# Tuning a Minibinder Against Chloramphenicol Acetyltransferase

Let's begin with the surface our binder covers on chloramphenicol acetyltransferase from Anaeromassilibacillus. It is a stretch of strands and loops, rich in aromatic and other nonpolar side chains, with serines, a threonine and charged groups among them. Our helical, 65-residue minibinder meets it mainly through its second and third helices.

Here is the target: MEYQKIRELQDWPRQEAFDHFYHQVVTAVTLTADVDVAPLLQACRERGLRFFPSFLHLLSRVVNRHDAFKMGHNAEGEPVIWKQVSPSYTVFQEEDSSFYSLSTEYVPEFEAFYRQVVLDIEQSKPLQGPQWKEEPPNRFYVSCIPWLHYRGFNMQMYGDGKLLCPIFTWGKFERSGDKTVMPLTIQIHHASADGFHIAQLFQELQWEVDHFSEEQAGA

And here is the starting binder: MTIEEFAKRYPSSPIMIALHYFLYLGYQAWKKEMEAKKARGSEDDLEDVKESEKIVREQFGLPVR

This is the structural model for those sequences.
Amino acid sequence: MEYQKIRELQDWPRQEAFDHFYHQVVTAVTLTADVDVAPLLQACRERGLRFFPSFLHLLSRVVNRHDAFKMGHNAEGEPVIWKQVSPSYTVFQEEDSSFYSLSTEYVPEFEAFYRQVVLDIEQSKPLQGPQWKEEPPNRFYVSCIPWLHYRGFNMQMYGDGKLLCPIFTWGKFERSGDKTVMPLTIQIHHASADGFHIAQLFQELQWEVDHFSEEQAGA
Amino acid sequence: MTIEEFAKRYPSSPIMIALHYFLYLGYQAWKKEMEAKKARGSEDDLEDVKESEKIVREQFGLPVR
Repeated sequence: MEYQKIRELQDWPRQEAFDHFYHQVVTAVTLTADVDVAPLLQACRERGLRFFPSFLHLLSRVVNRHDAFKMGHNAEGEPVIWKQVSPSYTVFQEEDSSFYSLSTEYVPEFEAFYRQVVLDIEQSKPLQGPQWKEEPPNRFYVSCIPWLHYRGFNMQMYGDGKLLCPIFTWGKFERSGDKTVMPLTIQIHHASADGFHIAQLFQELQWEVDHFSEEQAGA
Repeated sequence: MTIEEFAKRYPSSPIMIALHYFLYLGYQAWKKEMEAKKARGSEDDLEDVKESEKIVREQFGLPVR
């Protein structure tokens, strides 16, 4: 697990903003915007892919491009920027009608990641007690609310205010003409990211969704 | 089920336990609504159940039936 300590960064443009929002005016931002997932859903239908692992990879790919979304703490509790982060995602246990967490290591190759997510979910079904793997420190969080097409979502967390990684949640997608609109919410510490970073994430994610079939066909 | 009982039964990261409990309660309510629609049995209600269950399965990454 490779990282840089934030306090050891040289000439980091966001150092002043990080110190302000992390130590003085503790602030988190929650923003919901739409993603048109129709191109990905079409590709999934044509190729027999499941939506969740596919979208999870595209999201993880965009997250891993930007230091703003790869912040956390080392074992000593110091703020760091990870070289790479992996999703800790919500799994639905159909047999119990309930939910738990899993993590899958991010790799850039779509098919390798996709198959590992499917395998990890399948192997987790009989889990009881301590065989539950603790998530890695280099992580971000993912969940969904698939029975509700919401226009905004916020879960206010009043802990110590030091969580630096993003939490993503998405809602029920809904058809609107030629588009299929899915609300996606990011909650992130303002020490980690500004509005520019969030806007960039949504733009890049939409690009990945739009070009998913072209990238796979070109391989 | 209380949140304490839930957390013991379905371990998650501490930050995600509250969200997972929120999902659990919401899912139970959604299931109850789907059962009520099935019991009414109108064409519109049965079509809604079929489509809703398909979407929920798809967005949770379950196999499509």

Every structure and every verdict on binding comes from computation, not measurement. We compare each variant with the parent sequence, the best design so far.

## 1. Q59D+R65K

The binder's Gln59 packs on the target's Pro146, Lys172 and Phe173 and hydrogen-bonds to the backbone of Gly171 and Phe173. Our Arg65 forms a salt bridge with target Glu94.

Computed binding goes down. Asp59 loses both backbone bonds, and Lys65 finds no steady partner. Aspartate is shorter than glutamine and lacks its amide donor, which may matter here.

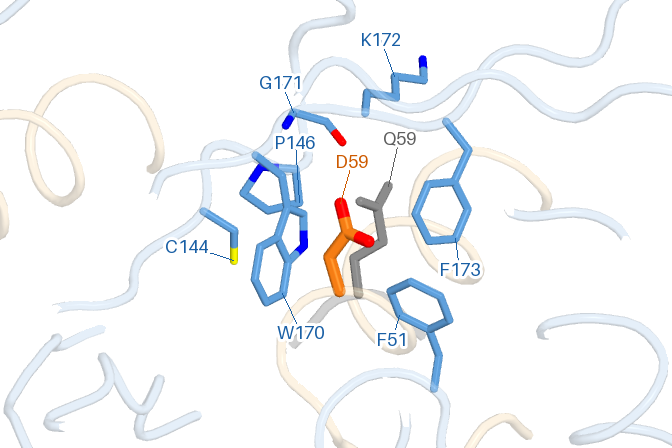
Q59D beside target Pro146, Gly171, Lys172 and Phe173, with the old side chain gray, the new one orange and target residues blue. These views use one predicted model apiece and draw its polar contacts as dashes; the discussion ignores those that don't recur across predictions.

## 2. Y10F+L23F

Our Tyr10 rests on the target's Asp96 and Ser98, while our Leu23 meets its Phe99, Ile145 and Trp147.

The modelled interface deteriorates. Phe10 trades target Asp96 for Pro126. Phe23 adds target Ser143, which our Leu19 loses, so the ring may be displacing a neighbor.

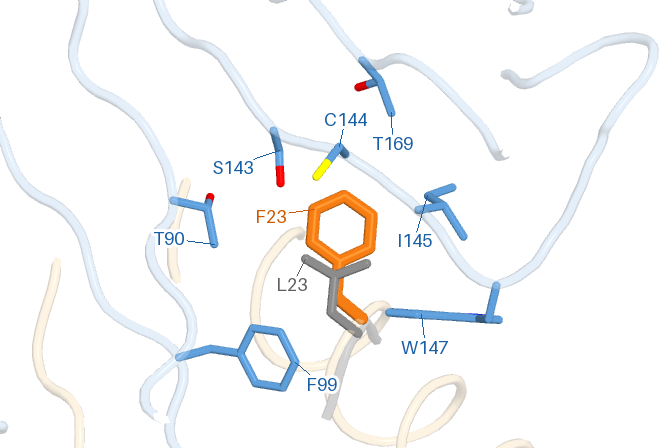
L23F among target Phe99, Ser143, Ile145 and Trp147.

## 3. F60L

In the third helix, our Phe60 touches the target's Phe92, Phe99, Cys144, Pro146 and Trp147.

This substitution is expected to hurt. Leu60 keeps only Phe92 and Pro146, and our Gln28 and Lys31 lose their hydrogen bonds to target Ser97. Leucine's particular shape may suit this nonpolar site poorly.

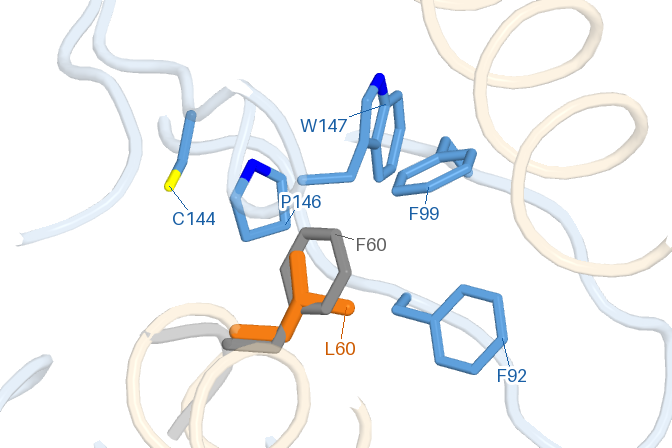
F60L near target Phe92, Phe99, Pro146 and Trp147.

## 4. L23E+R57E

Now two glutamates replace our Leu23, on the target's Phe99, Ile145 and Trp147, and our Arg57, paired with its Glu94.

Computed binding holds about level, so the parent sequence stays. Glu57 loses the salt bridge, while Glu23 hydrogen-bonds to target Thr90 and packs on Cys144. Those new contacts may offset the losses.

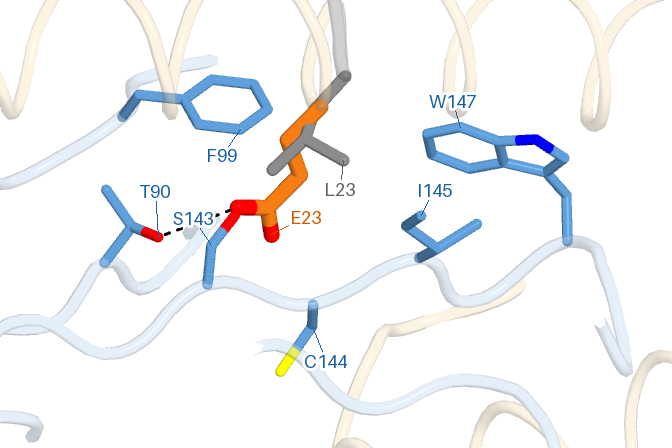
L23E near target Thr90, Phe99 and Cys144.

## 5. Y24N+F60M

Our Tyr24 lies on the target's Ser98 and Phe99, and our Phe60 on the nonpolar patch around its Phe92.

We see no clear predicted gain or loss, and keep neither substitution. Asn24 bonds to the backbone of target Ser97, while flexible Met60 preserves all the phenylalanine's partners except Trp147, perhaps making it an adequate stand-in. Our Gln28 and Lys31 again release Ser97, so that loss alone probably doesn't explain variant 3.

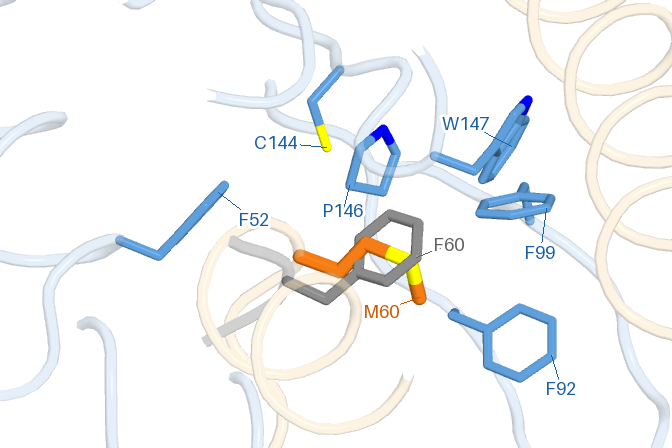
F60M among target Phe92, Phe99, Cys144 and Pro146.

## 6. I15L+F60L

Our Ile15 contacts the target's Tyr141, Met157 and Leu163, and our Phe60 still spans its Phe92 and Trp147.

The pair is predicted to weaken binding. Leu15 exchanges target Leu163 for Ile167, and Leu60 again holds only Phe92 and Pro146. Since F60L alone is unfavorable, it is the likelier cause.

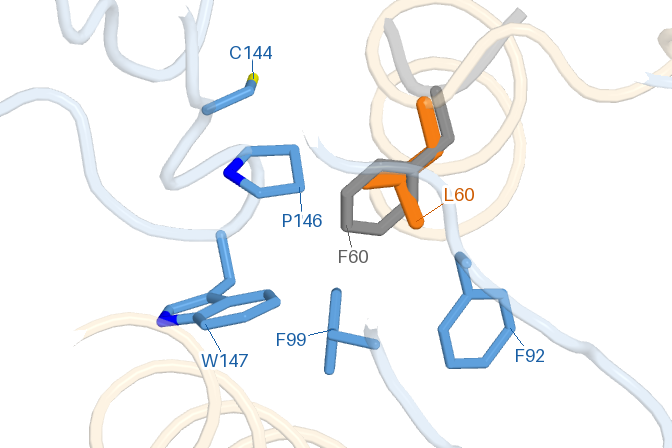
F60L beside target Phe92, Pro146 and Trp147.

## 7. Y10N+H20M

Our Tyr10 touches the target's Asp96 and Ser98. Our His20 hydrogen-bonds to its Thr90 and packs there and on Phe99, Tyr100 and Ser101.

The modelled interface improves, and both substitutions enter the parent sequence. Asn10 only grazes the target, while Met20 keeps the histidine's packing without the hydrogen bond. Our Ser12 and Ser13 gain bonds to target Ser101 and Glu135, respectively. A pliable nonpolar chain may fit better at position 20, but we can't separate the two substitutions.

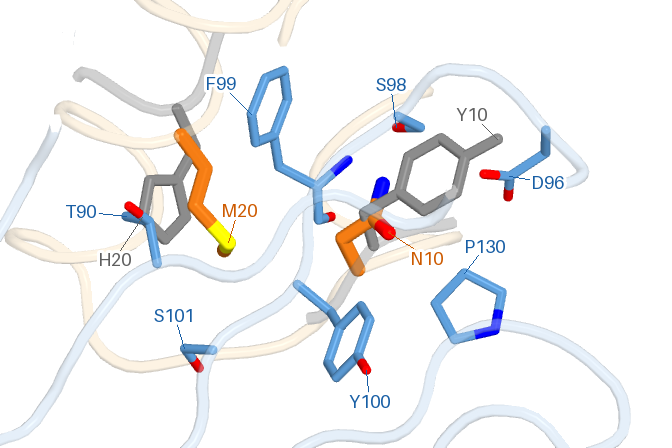
H20M and Y10N near target Thr90, Asp96, Ser98, Phe99, Tyr100 and Ser101.

## 8. S12G+M20Q

Our Ser12 now bonds to the target's Ser101, and our Met20 covers its Thr90, Phe99, Tyr100 and Ser101.

The result is a predicted loss. Gly12 gives up its bond, although Gln20 bonds to both Thr90 and Ser101. Glycine may loosen the loop, or the polar amide may not repay the cost of shedding water.

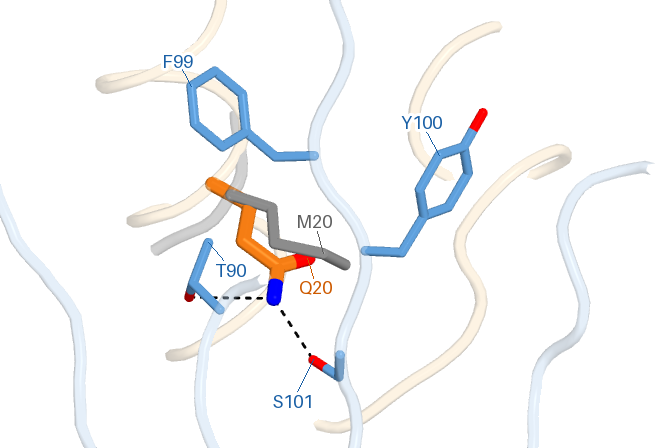
M20Q against target Thr90, Phe99, Tyr100 and Ser101.

## 9. G26Y

Our Gly26, in the second helix, hardly reaches the target's Trp147.

Computed binding goes up, and we carry Tyr26 forward. It packs on Trp147, while our Val56 lets go of that residue. This lone substitution probably works by covering exposed aromatic surface, and replacing glycine may also steady the helix.

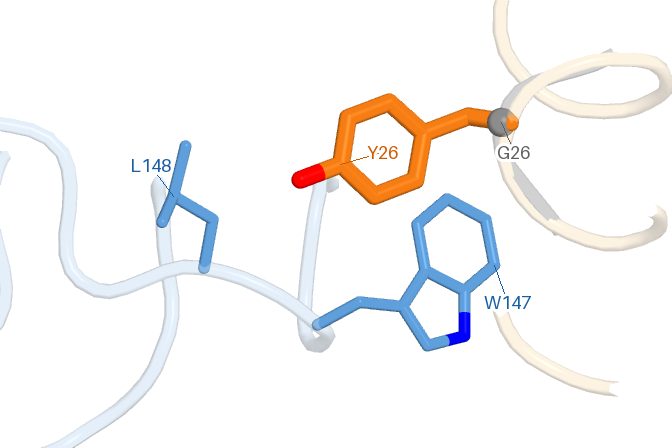
G26Y beside target Trp147 and Leu148.

## 10. K8R+A18V

Our Lys8 has no lasting target contact, and our Ala18 just brushes the target's Met155 and Met157.

The modelled interface deteriorates sharply. Arg8 remains unengaged, and Val18 packs on Met155. The contacts don't explain so large a drop, though valine is less comfortable than alanine in a helix.

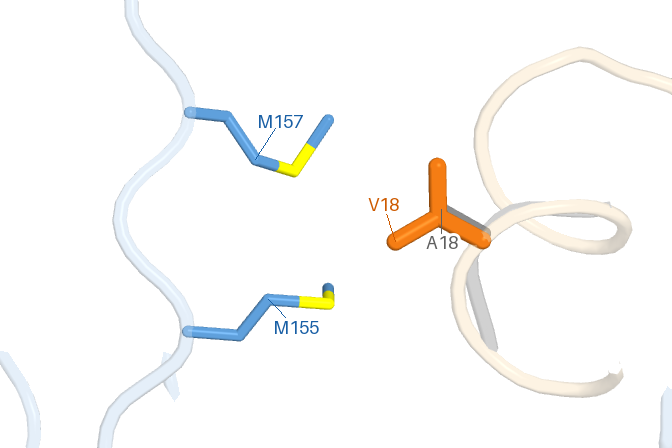
A18V near target Met155 and Met157.

## 11. A18W+R57Y

Aromatics now replace our Ala18, near those same methionines, and our Arg57, salt-bridged to target Glu94.

Together they are expected to hurt. Trp18 scarcely touches Met155, Tyr57 has no steady partner, and our Leu19, Leu23 and Tyr24 each shed a contact. Variant 4 tolerates losing this salt bridge, so bulk at position 18 is the stronger suspect.

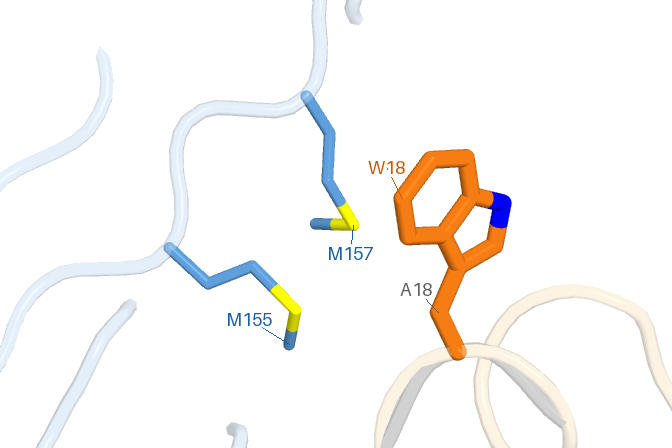
A18W near target Met155 and Met157.

## 12. V56A+F60I

Our Val56 rests on the target's Pro146, which our Phe60 also touches, along with Phe92, Phe99, Cys144 and Trp147.

This combination is predicted to strengthen binding and joins the parent sequence. Ala56 keeps Pro146, and Ile60 keeps Phe92 and Pro146, just as leucine does, so those contacts can't explain the difference. Our Tyr26 gains target Ile145 and our Ile55 gains Phe173, suggesting that the smaller pair lets the helices settle differently.

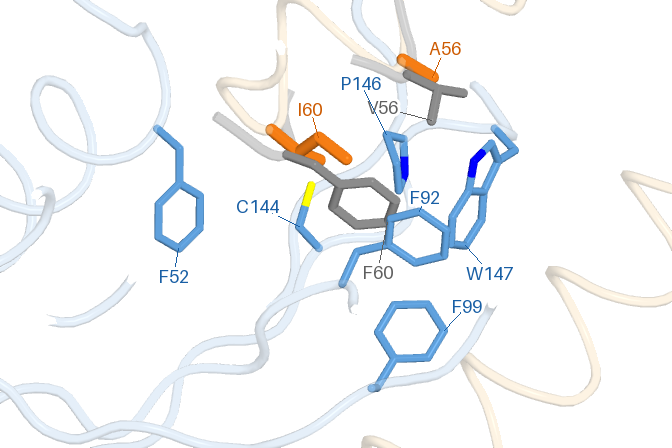
F60I and V56A near target Phe92, Phe99, Pro146 and Trp147.

## 13. M16H+G61Q

Our Met16 packs on the target's Ser88, Tyr89, Thr90, Ser101 and Tyr141, and our Gly61 skims its Arg50.

Computed binding falls steeply. Yet His16 keeps those partners and adds hydrogen bonds to Ser88, while Gln61's backbone bonds to Arg50. Our Leu19 and Leu23 lose some packing. Burying a polar ring may be costly, or the loop may need glycine's flexibility.

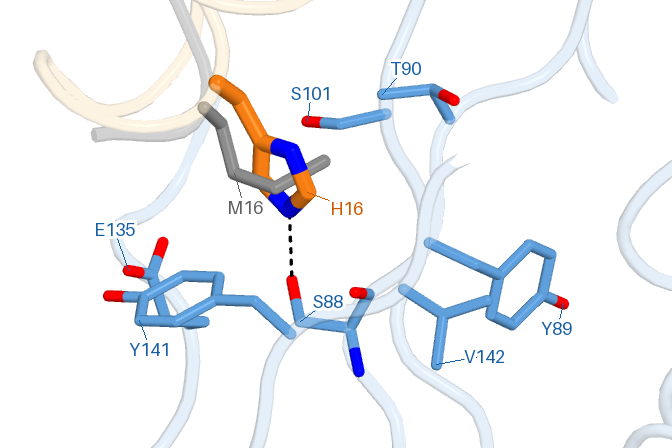
M16H among target Ser88, Tyr89, Thr90, Ser101 and Tyr141.

## 14. S52H+E58R

Our Ser52 lightly touches the target's Lys172. Our Glu58 packs on its Leu41 and Phe173 and forms a salt bridge with Arg45.

Here we get a large predicted loss. His52 hydrogen-bonds to Lys172, but Arg58 retains only Phe173. Replacing a salt bridge with two neighboring positive charges is a plausible cause, though neither substitution is tested alone.

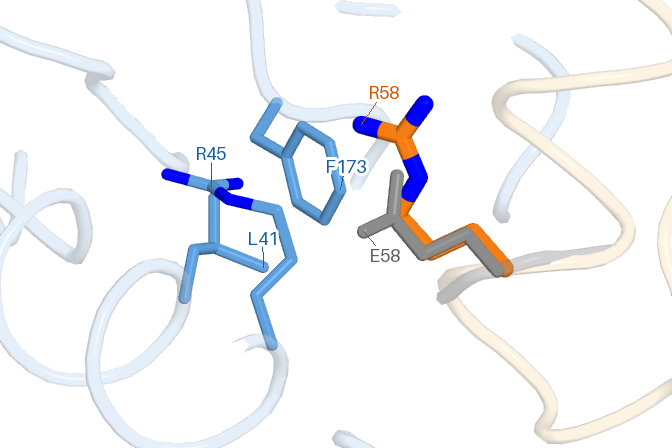
E58R near target Leu41, Arg45 and Phe173.

## 15. R65N

Our terminal Arg65 pairs with the target's Glu94.

The modelled interface is essentially unchanged, and we keep arginine. Asn65 has no steady contact, so this salt bridge seems to contribute little. That also points toward Q59D as the trouble in variant 1.

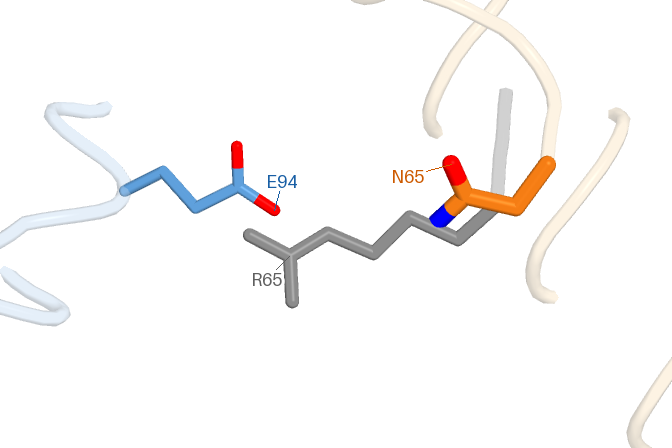
R65N near target Glu94.

## What this target wants

The best design combines Y10N+H20M+G26Y+V56A+F60I. Its interface is confidently modelled, with computed binding far above the start.

Here is its sequence: MTIEEFAKRNPSSPIMIALMYFLYLYYQAWKKEMEAKKARGSEDDLEDVKESEKIAREQIGLPVR

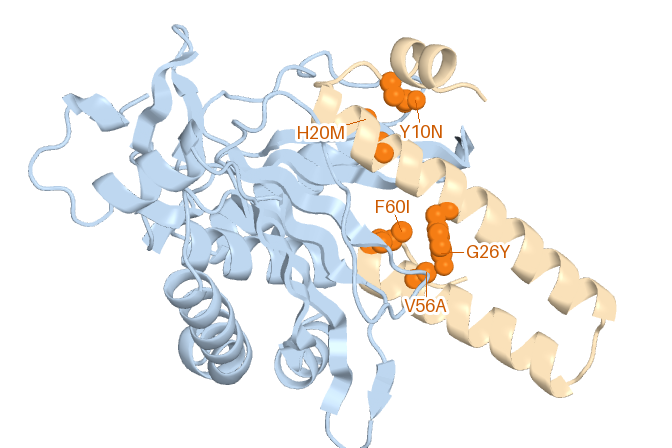
The final complex, with the target pale blue, the binder pale orange and side chains that differ from the start as orange spheres.

The predictions favor nonpolar packing along the binder's second helix: methionines at 16 and 20 around target Thr90 and Ser101, and an aromatic ring at 26 on target Trp147, the only gain traced to one substitution. In the third helix, they favor alanine at 56 together with isoleucine at 60 over target Pro146, glutamine at 59 to bond with the target's backbone, and an acid at 58 facing target Arg45. The salt bridges to target Glu94 look more negotiable.

They argue against leucine at binder position 60 and, less certainly because the substitutions come in pairs, against bulk at 18, polar replacements at 16 or 20, positive charge at 58 and giving up the glycine at 61. On this surface, extra hydrogen bonds alone do not assure stronger predicted binding.